User: The target is a bacterial HPF/RaiA family ribosome-associated protein.

Target sequence: MNLKIVVRSHSDFSPILEDYLRKKVERLEHFNNQEVFDVEAILSEEGHQKVVELITRLKGKEMFARADAIEFQAAIDEAQQRLKAQLEKYFKKKIDLKRRG

Starting minibinder: GVAALRERVYAVSAALAPPPSRYSGDPRYRAIREDYQRRRLRLSFRAMEFVDDAEDNPDDPELRERRARQVEELFEEMVAAHREFLARVREAFG

Advisor: Every structure and binding outcome here is computed rather than measured.

User: What does R38S/F45W do to the starting binder?

Advisor: Predicted affinity falls. On the binder's second helix, F45 nestles among target I16, L17, Y20 and Q73, whereas tryptophan lies against D19, Y20 and K23, suggesting a poor fit for the larger ring. Position 38 only grazes target I16 either way. The start remains the incumbent, the best design so far.

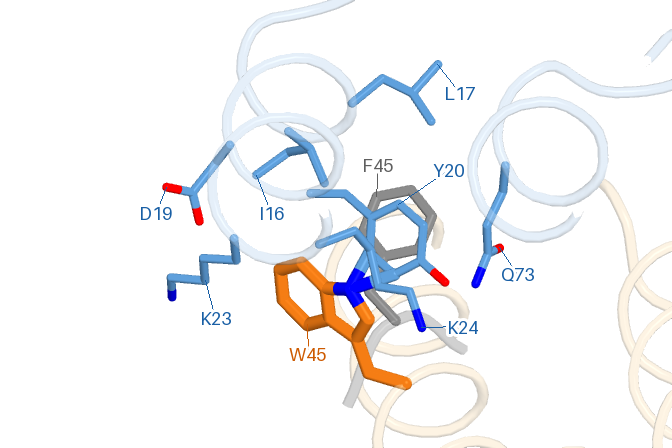
F45W near target I16, L17, D19, Y20, K23 and Q73, with the old side chain gray, the new one orange and target residues blue. Each close-up shows one of several predicted models, with close polar atoms joined by dashes; a bond that most other predictions lack is treated as absent in the text.

User: What about Y10I/E49P?

Advisor: Computed binding drops sharply, and the model cannot place the binder reliably. Y10, on its first helix, had rested against target Q73, A74 and D77, hydrogen-bonding to D77, while E49 paired with target K23. Isoleucine cannot make that hydrogen bond, and proline may distort the second helix.

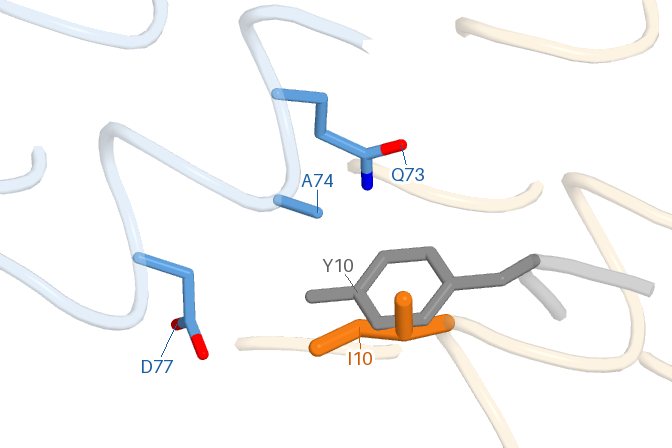
Y10I with target Q73, A74 and D77.

User: And R6G/R40M?

Advisor: This design is far less likely to bind, by the model, with no dependable pose. Binder R6 sat near the like-charged target K24, and R40 only brushed target E71, so the contacts explain little. Glycine might destabilize the first helix.

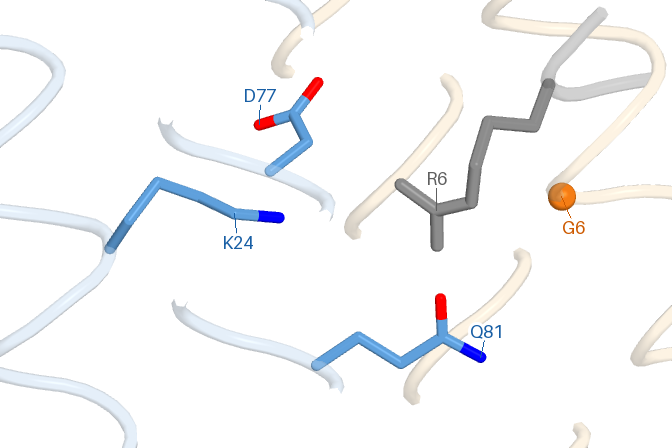
R6G with target K24, D77 and Q81.

User: How does R6F/R42E fare?

Advisor: The modelled interaction gets weaker. Phenylalanine reaches target Q81, but binder position 42 loses its contact with target I16. The pose shifts, bringing binder R38 and L41 against I16 while F45 leaves I16 and L17. The new contacts apparently fail to compensate.

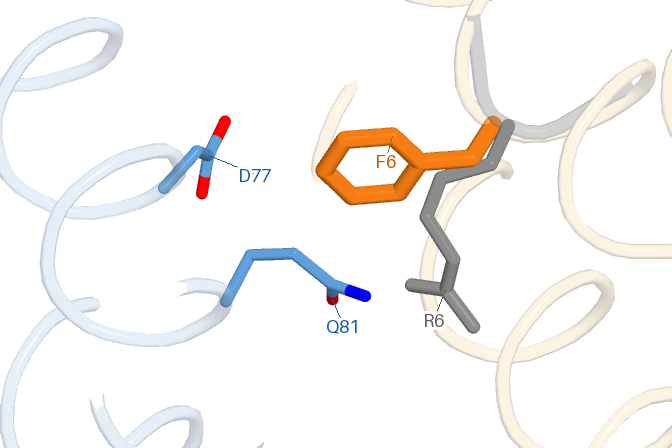
R6F with target D77 and Q81, the old binder overlaid on the new pose.

User: What happens with R6S/D56Q?

Advisor: It is expected to hurt. Binder D56 formed salt bridges with target R27 and K84, and neither new residue holds a lasting contact. Binder M48, E49 and D52 also lose contacts. Any relief from removing the positive charge near target K24 seems outweighed by these losses.

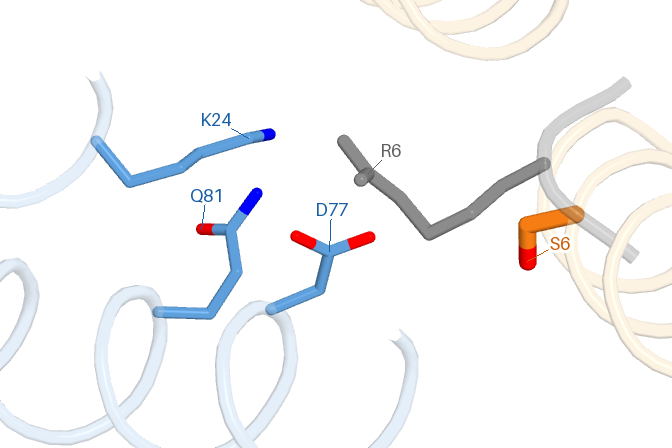
R6S with target K24, D77 and Q81.

User: And L41W/F45W?

Advisor: Predicted affinity falls steeply, leaving the placement uncertain. Binder L41 had only skimmed target I16, while F45 occupied the largely hydrophobic patch beside it. Two tryptophans a helical turn apart may crowd this surface.

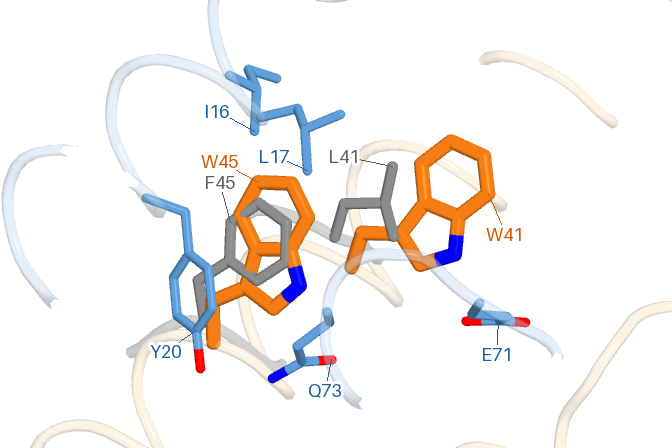
L41W/F45W with target I16, L17, Y20, E71 and Q73.

User: What does R38V/S44E do?

Advisor: Computed binding goes far down, and no reliable complex emerges. Binder R38 was marginal, but S44 hydrogen-bonded with target Q73, including through a backbone contact. Glutamate may be too long for such a close approach.

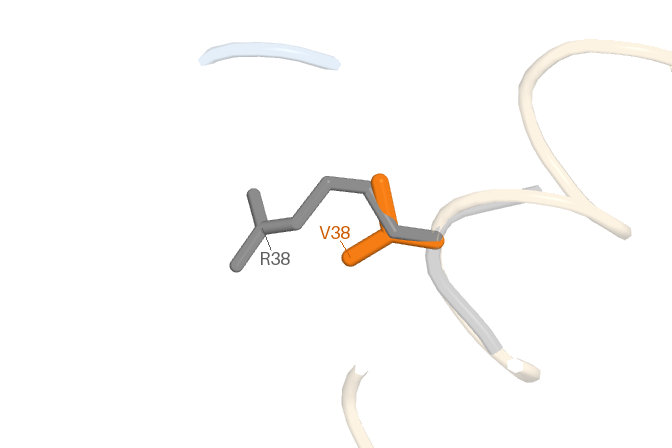
R38V overlaid on the earlier pose, with no target residue near enough to draw.

User: How about L41I/E49R?

Advisor: The model makes binding much less likely and settles on no pose. Isoleucine is a modest change at the edge of target I16. Arginine, however, reverses the charge that paired with target K23, plausibly turning attraction into repulsion.

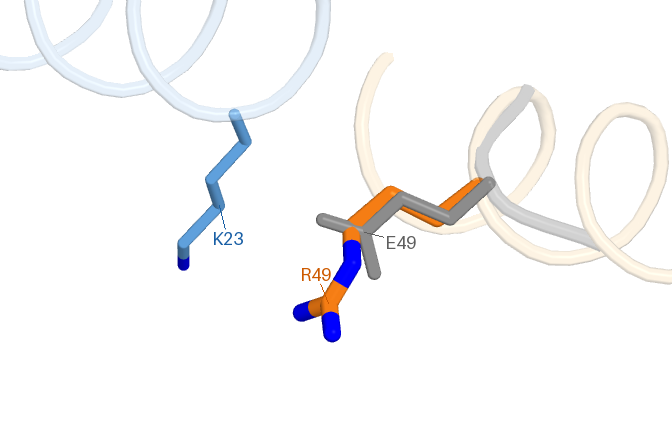
E49R with target K23.

User: And Y10K/M48H?

Advisor: Predicted affinity falls. Lysine keeps none of the tyrosine's contacts with target Q73, A74 and D77, despite a charge complementary to D77. Histidine only brushes target Y20 and D77, where methionine had leaned on Y20. Binder S44 also releases target Q73. Poorer packing is a likely cause.

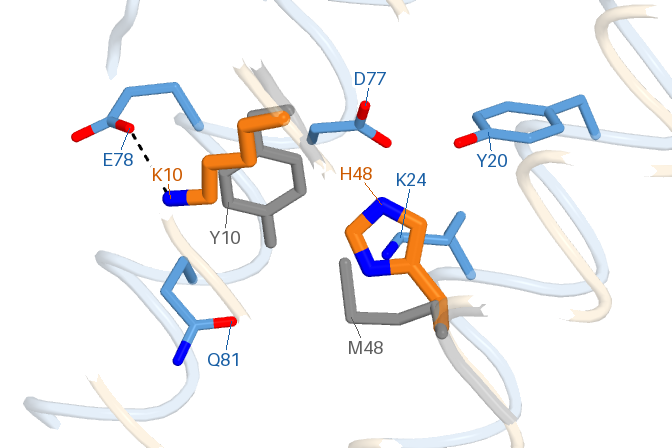
Y10K/M48H with target Y20, D77 and Q81, the old binder overlaid on the new pose.

User: What comes of R40Y/D56T?

Advisor: The modelled interaction gets much weaker, with no trustworthy placement. Binder R40 had little contact with target E71, so losing the D56 charge opposite target R27 and K84 is the more obvious suspect, though neither mutation is isolated.

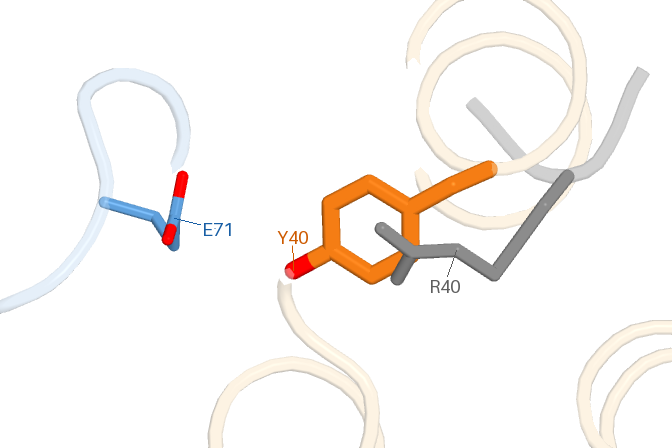
R40Y with target E71.

User: And L41R/R42Y?

Advisor: The pair is expected to hurt badly, and the pose is unresolved. Both binder positions border target I16, with R42 making the firmer contact. A new charge and a bulky ring may fit poorly around that hydrophobic side chain. The start is still the incumbent.

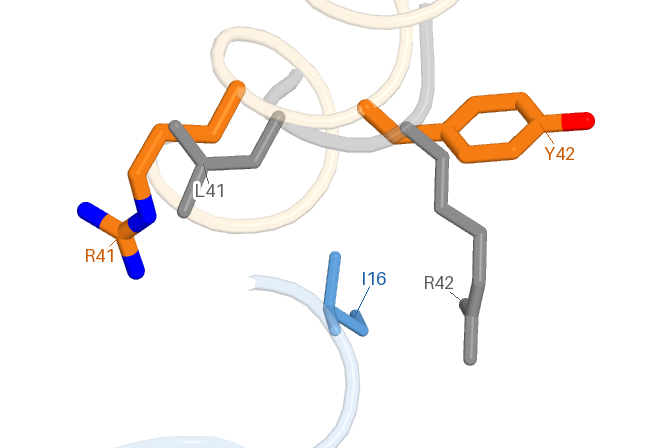
L41R/R42Y with target I16.

User: What does R38V/E55Q do?

Advisor: Predicted affinity rises, and this becomes the incumbent. Valine grazes target I16 just as arginine did. Glutamine gives up the glutamate's hydrogen bond to target Q81, only brushing Q81 and K84, so the contacts do not explain the gain. Valine's presence here does point toward S44E as the problem in R38V/S44E.

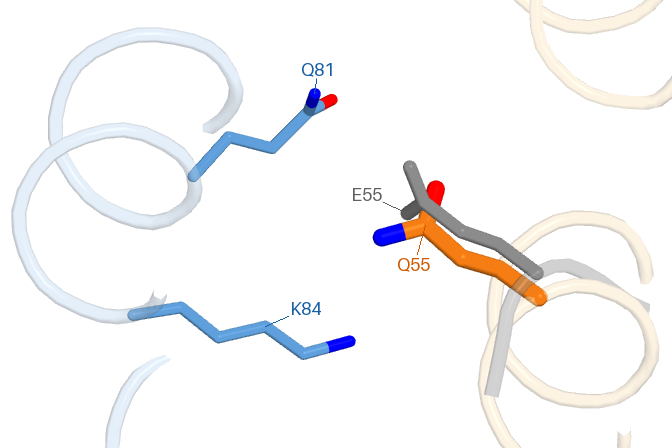
E55Q with target Q81 and K84.

User: On that incumbent, what about L41D/D53E?

Advisor: Computed binding goes down. Binder L41 now rests against target I16, and aspartate trades that hydrophobic contact for a like charge near target E71. The longer E53 fails to keep the salt bridge with target R27, and binder D56 loses its bridge to target K84.

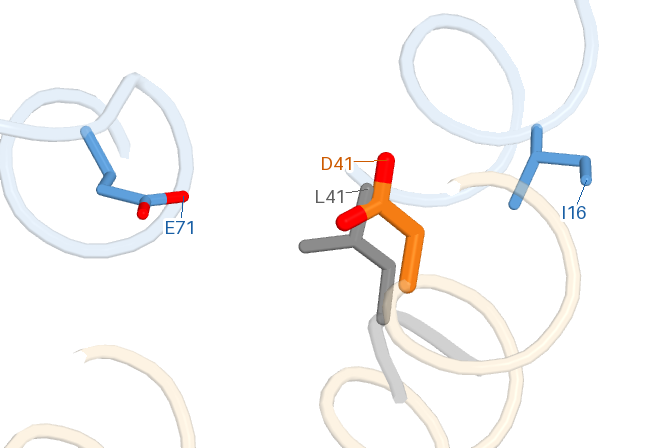
L41D with target I16 and E71.

User: And R42E/S44A?

Advisor: Binding becomes far less likely, by the model, which finds no convincing arrangement. Binder R42 had lain against target I16, and S44 hydrogen-bonded to target Q73. Alanine lacks the serine hydroxyl, which may matter in this incumbent, although the charge reversal could contribute.

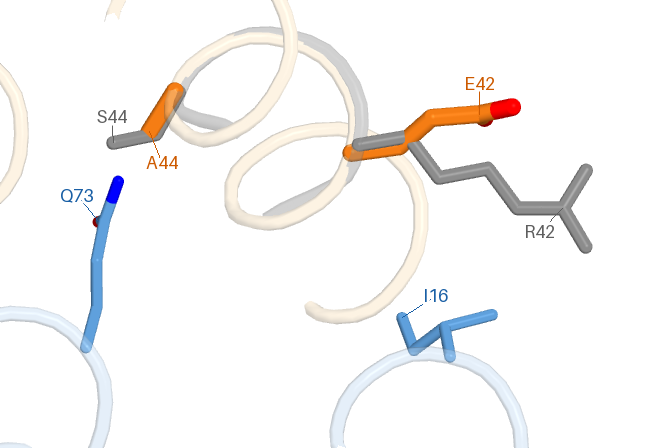
R42E/S44A overlaid on the earlier pose, with target I16 and Q73.

User: How does M48P/D56Q fare?

Advisor: Predicted affinity plunges, and the pose is unreliable. Proline replaces the methionine touching target Y20 and probably disrupts the binder's second helix. Glutamine also removes the charge that paired with target R27 and K84.

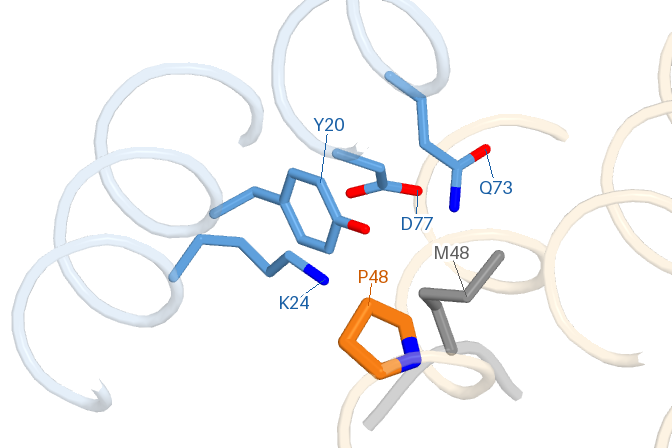
M48P overlaid on the earlier pose, with target Y20, K24, Q73 and D77.

User: What about Y10H/E84R?

Advisor: The modelled interaction gets much stronger, making this the new incumbent. Histidine preserves the tyrosine's packing against target A74 and D77 and its hydrogen bond to D77. Binder position 84, on the third helix, has no lasting target contact before or after.

Nearby, binder R6 gains a salt bridge to target D77, M48 moves from target Y20 to D77, and L41 reaches target Q73 as S44 lets go of it. The smaller ring may allow this rearrangement, but an indirect effect of E84R cannot be excluded.

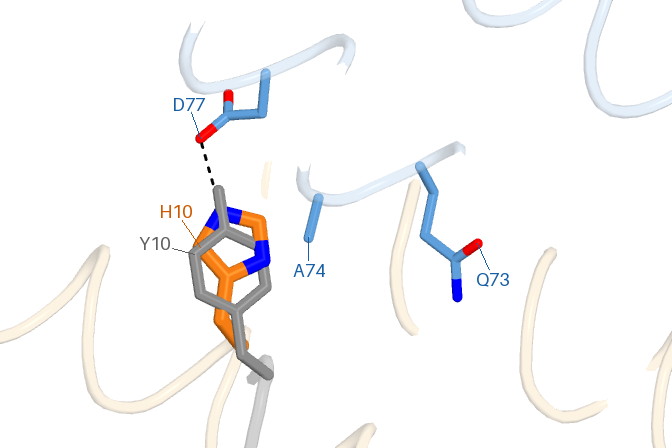
Y10H with target Q73, A74 and D77.

User: Building on that, what does R42E/E49G do?

Advisor: Computed binding is essentially unchanged, so the incumbent stays. Glutamate lies against target I16 as arginine did, suggesting that this contact does not need the positive charge. Binder E49 now only skims target K23 and R27, so glycine, which still grazes R27, has little to lose.

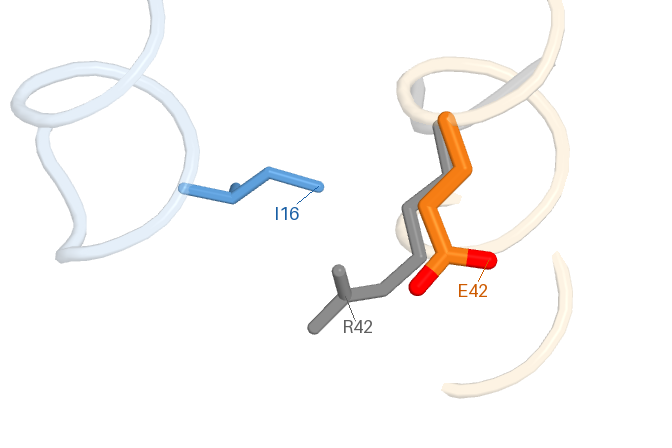
R42E with target I16.

User: And Q55Y/D56E?

Advisor: Predicted affinity falls. Binder Q55 hydrogen-bonds to target Q81 in this incumbent, and tyrosine rests against target K84 instead. E56 keeps the salt bridges to target R27 and K84. Binder S44 and M48 recover their earlier contacts, while R6 loses target D77 and L41 loses target Q73, apparently undoing the rearrangement seen with Y10H/E84R.

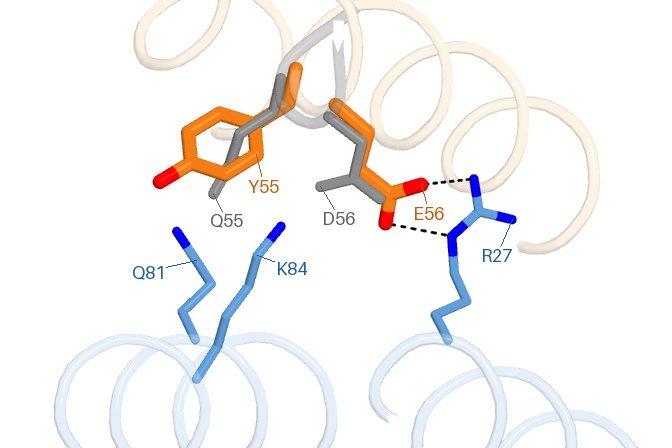
Q55Y/D56E with target R27, Q81 and K84.

User: What happens with L41T/F45R?

Advisor: Computed binding goes down steeply. Threonine only brushes target Q73, where leucine contacted both I16 and Q73. Arginine keeps target Y20 and forms a salt bridge with D19, but abandons I16 and Q73 and approaches the positive K23. The bridge seems a poor exchange for hydrophobic packing.

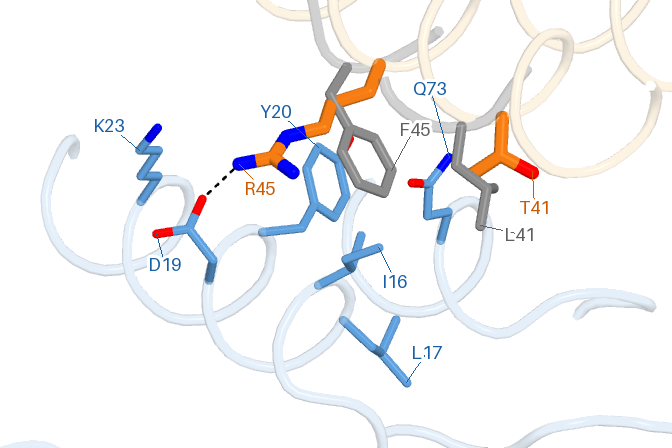
L41T/F45R with target I16, L17, D19, Y20, K23 and Q73.

User: Which design is best overall?

Advisor: The one carrying Y10H/R38V/E55Q/E84R. Its predicted binding is far stronger than the start's, and its interface is confidently modelled.

Final sequence: GVAALRERVHAVSAALAPPPSRYSGDPRYRAIREDYQVRRLRLSFRAMEFVDDAQDNPDDPELRERRARQVEELFEEMVAAHRRFLARVREAFG

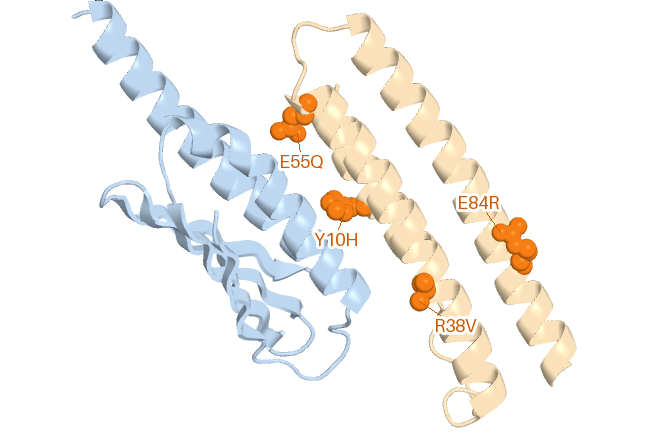
The final complex, with the target pale blue, the binder pale orange and side chains changed from the start as orange spheres.

User: What does this target want from a binder?

Advisor: The predictions favor hydrophobic side chains of moderate size over target I16, Y20 and Q73, supplied by binder L41 and F45. Around target D77, they favor a compact hydrogen-bonding ring at binder position 10, arginine at 6 and methionine at 48. Acidic binder residues D52, D53 and D56 meet the basic patch of target K24, R27 and K84, while binder Q55 hydrogen-bonds to target Q81 and R40 pairs with target E71. Binder positions 42 and 49 appear more tolerant in the final design.

The predictions disfavor tryptophan or charged residues at binder positions 41 and 45, proline in the second helix, a positive charge facing target K23, and loss of the acid at binder position 56. Since all mutations come in pairs, these individual preferences remain inferences.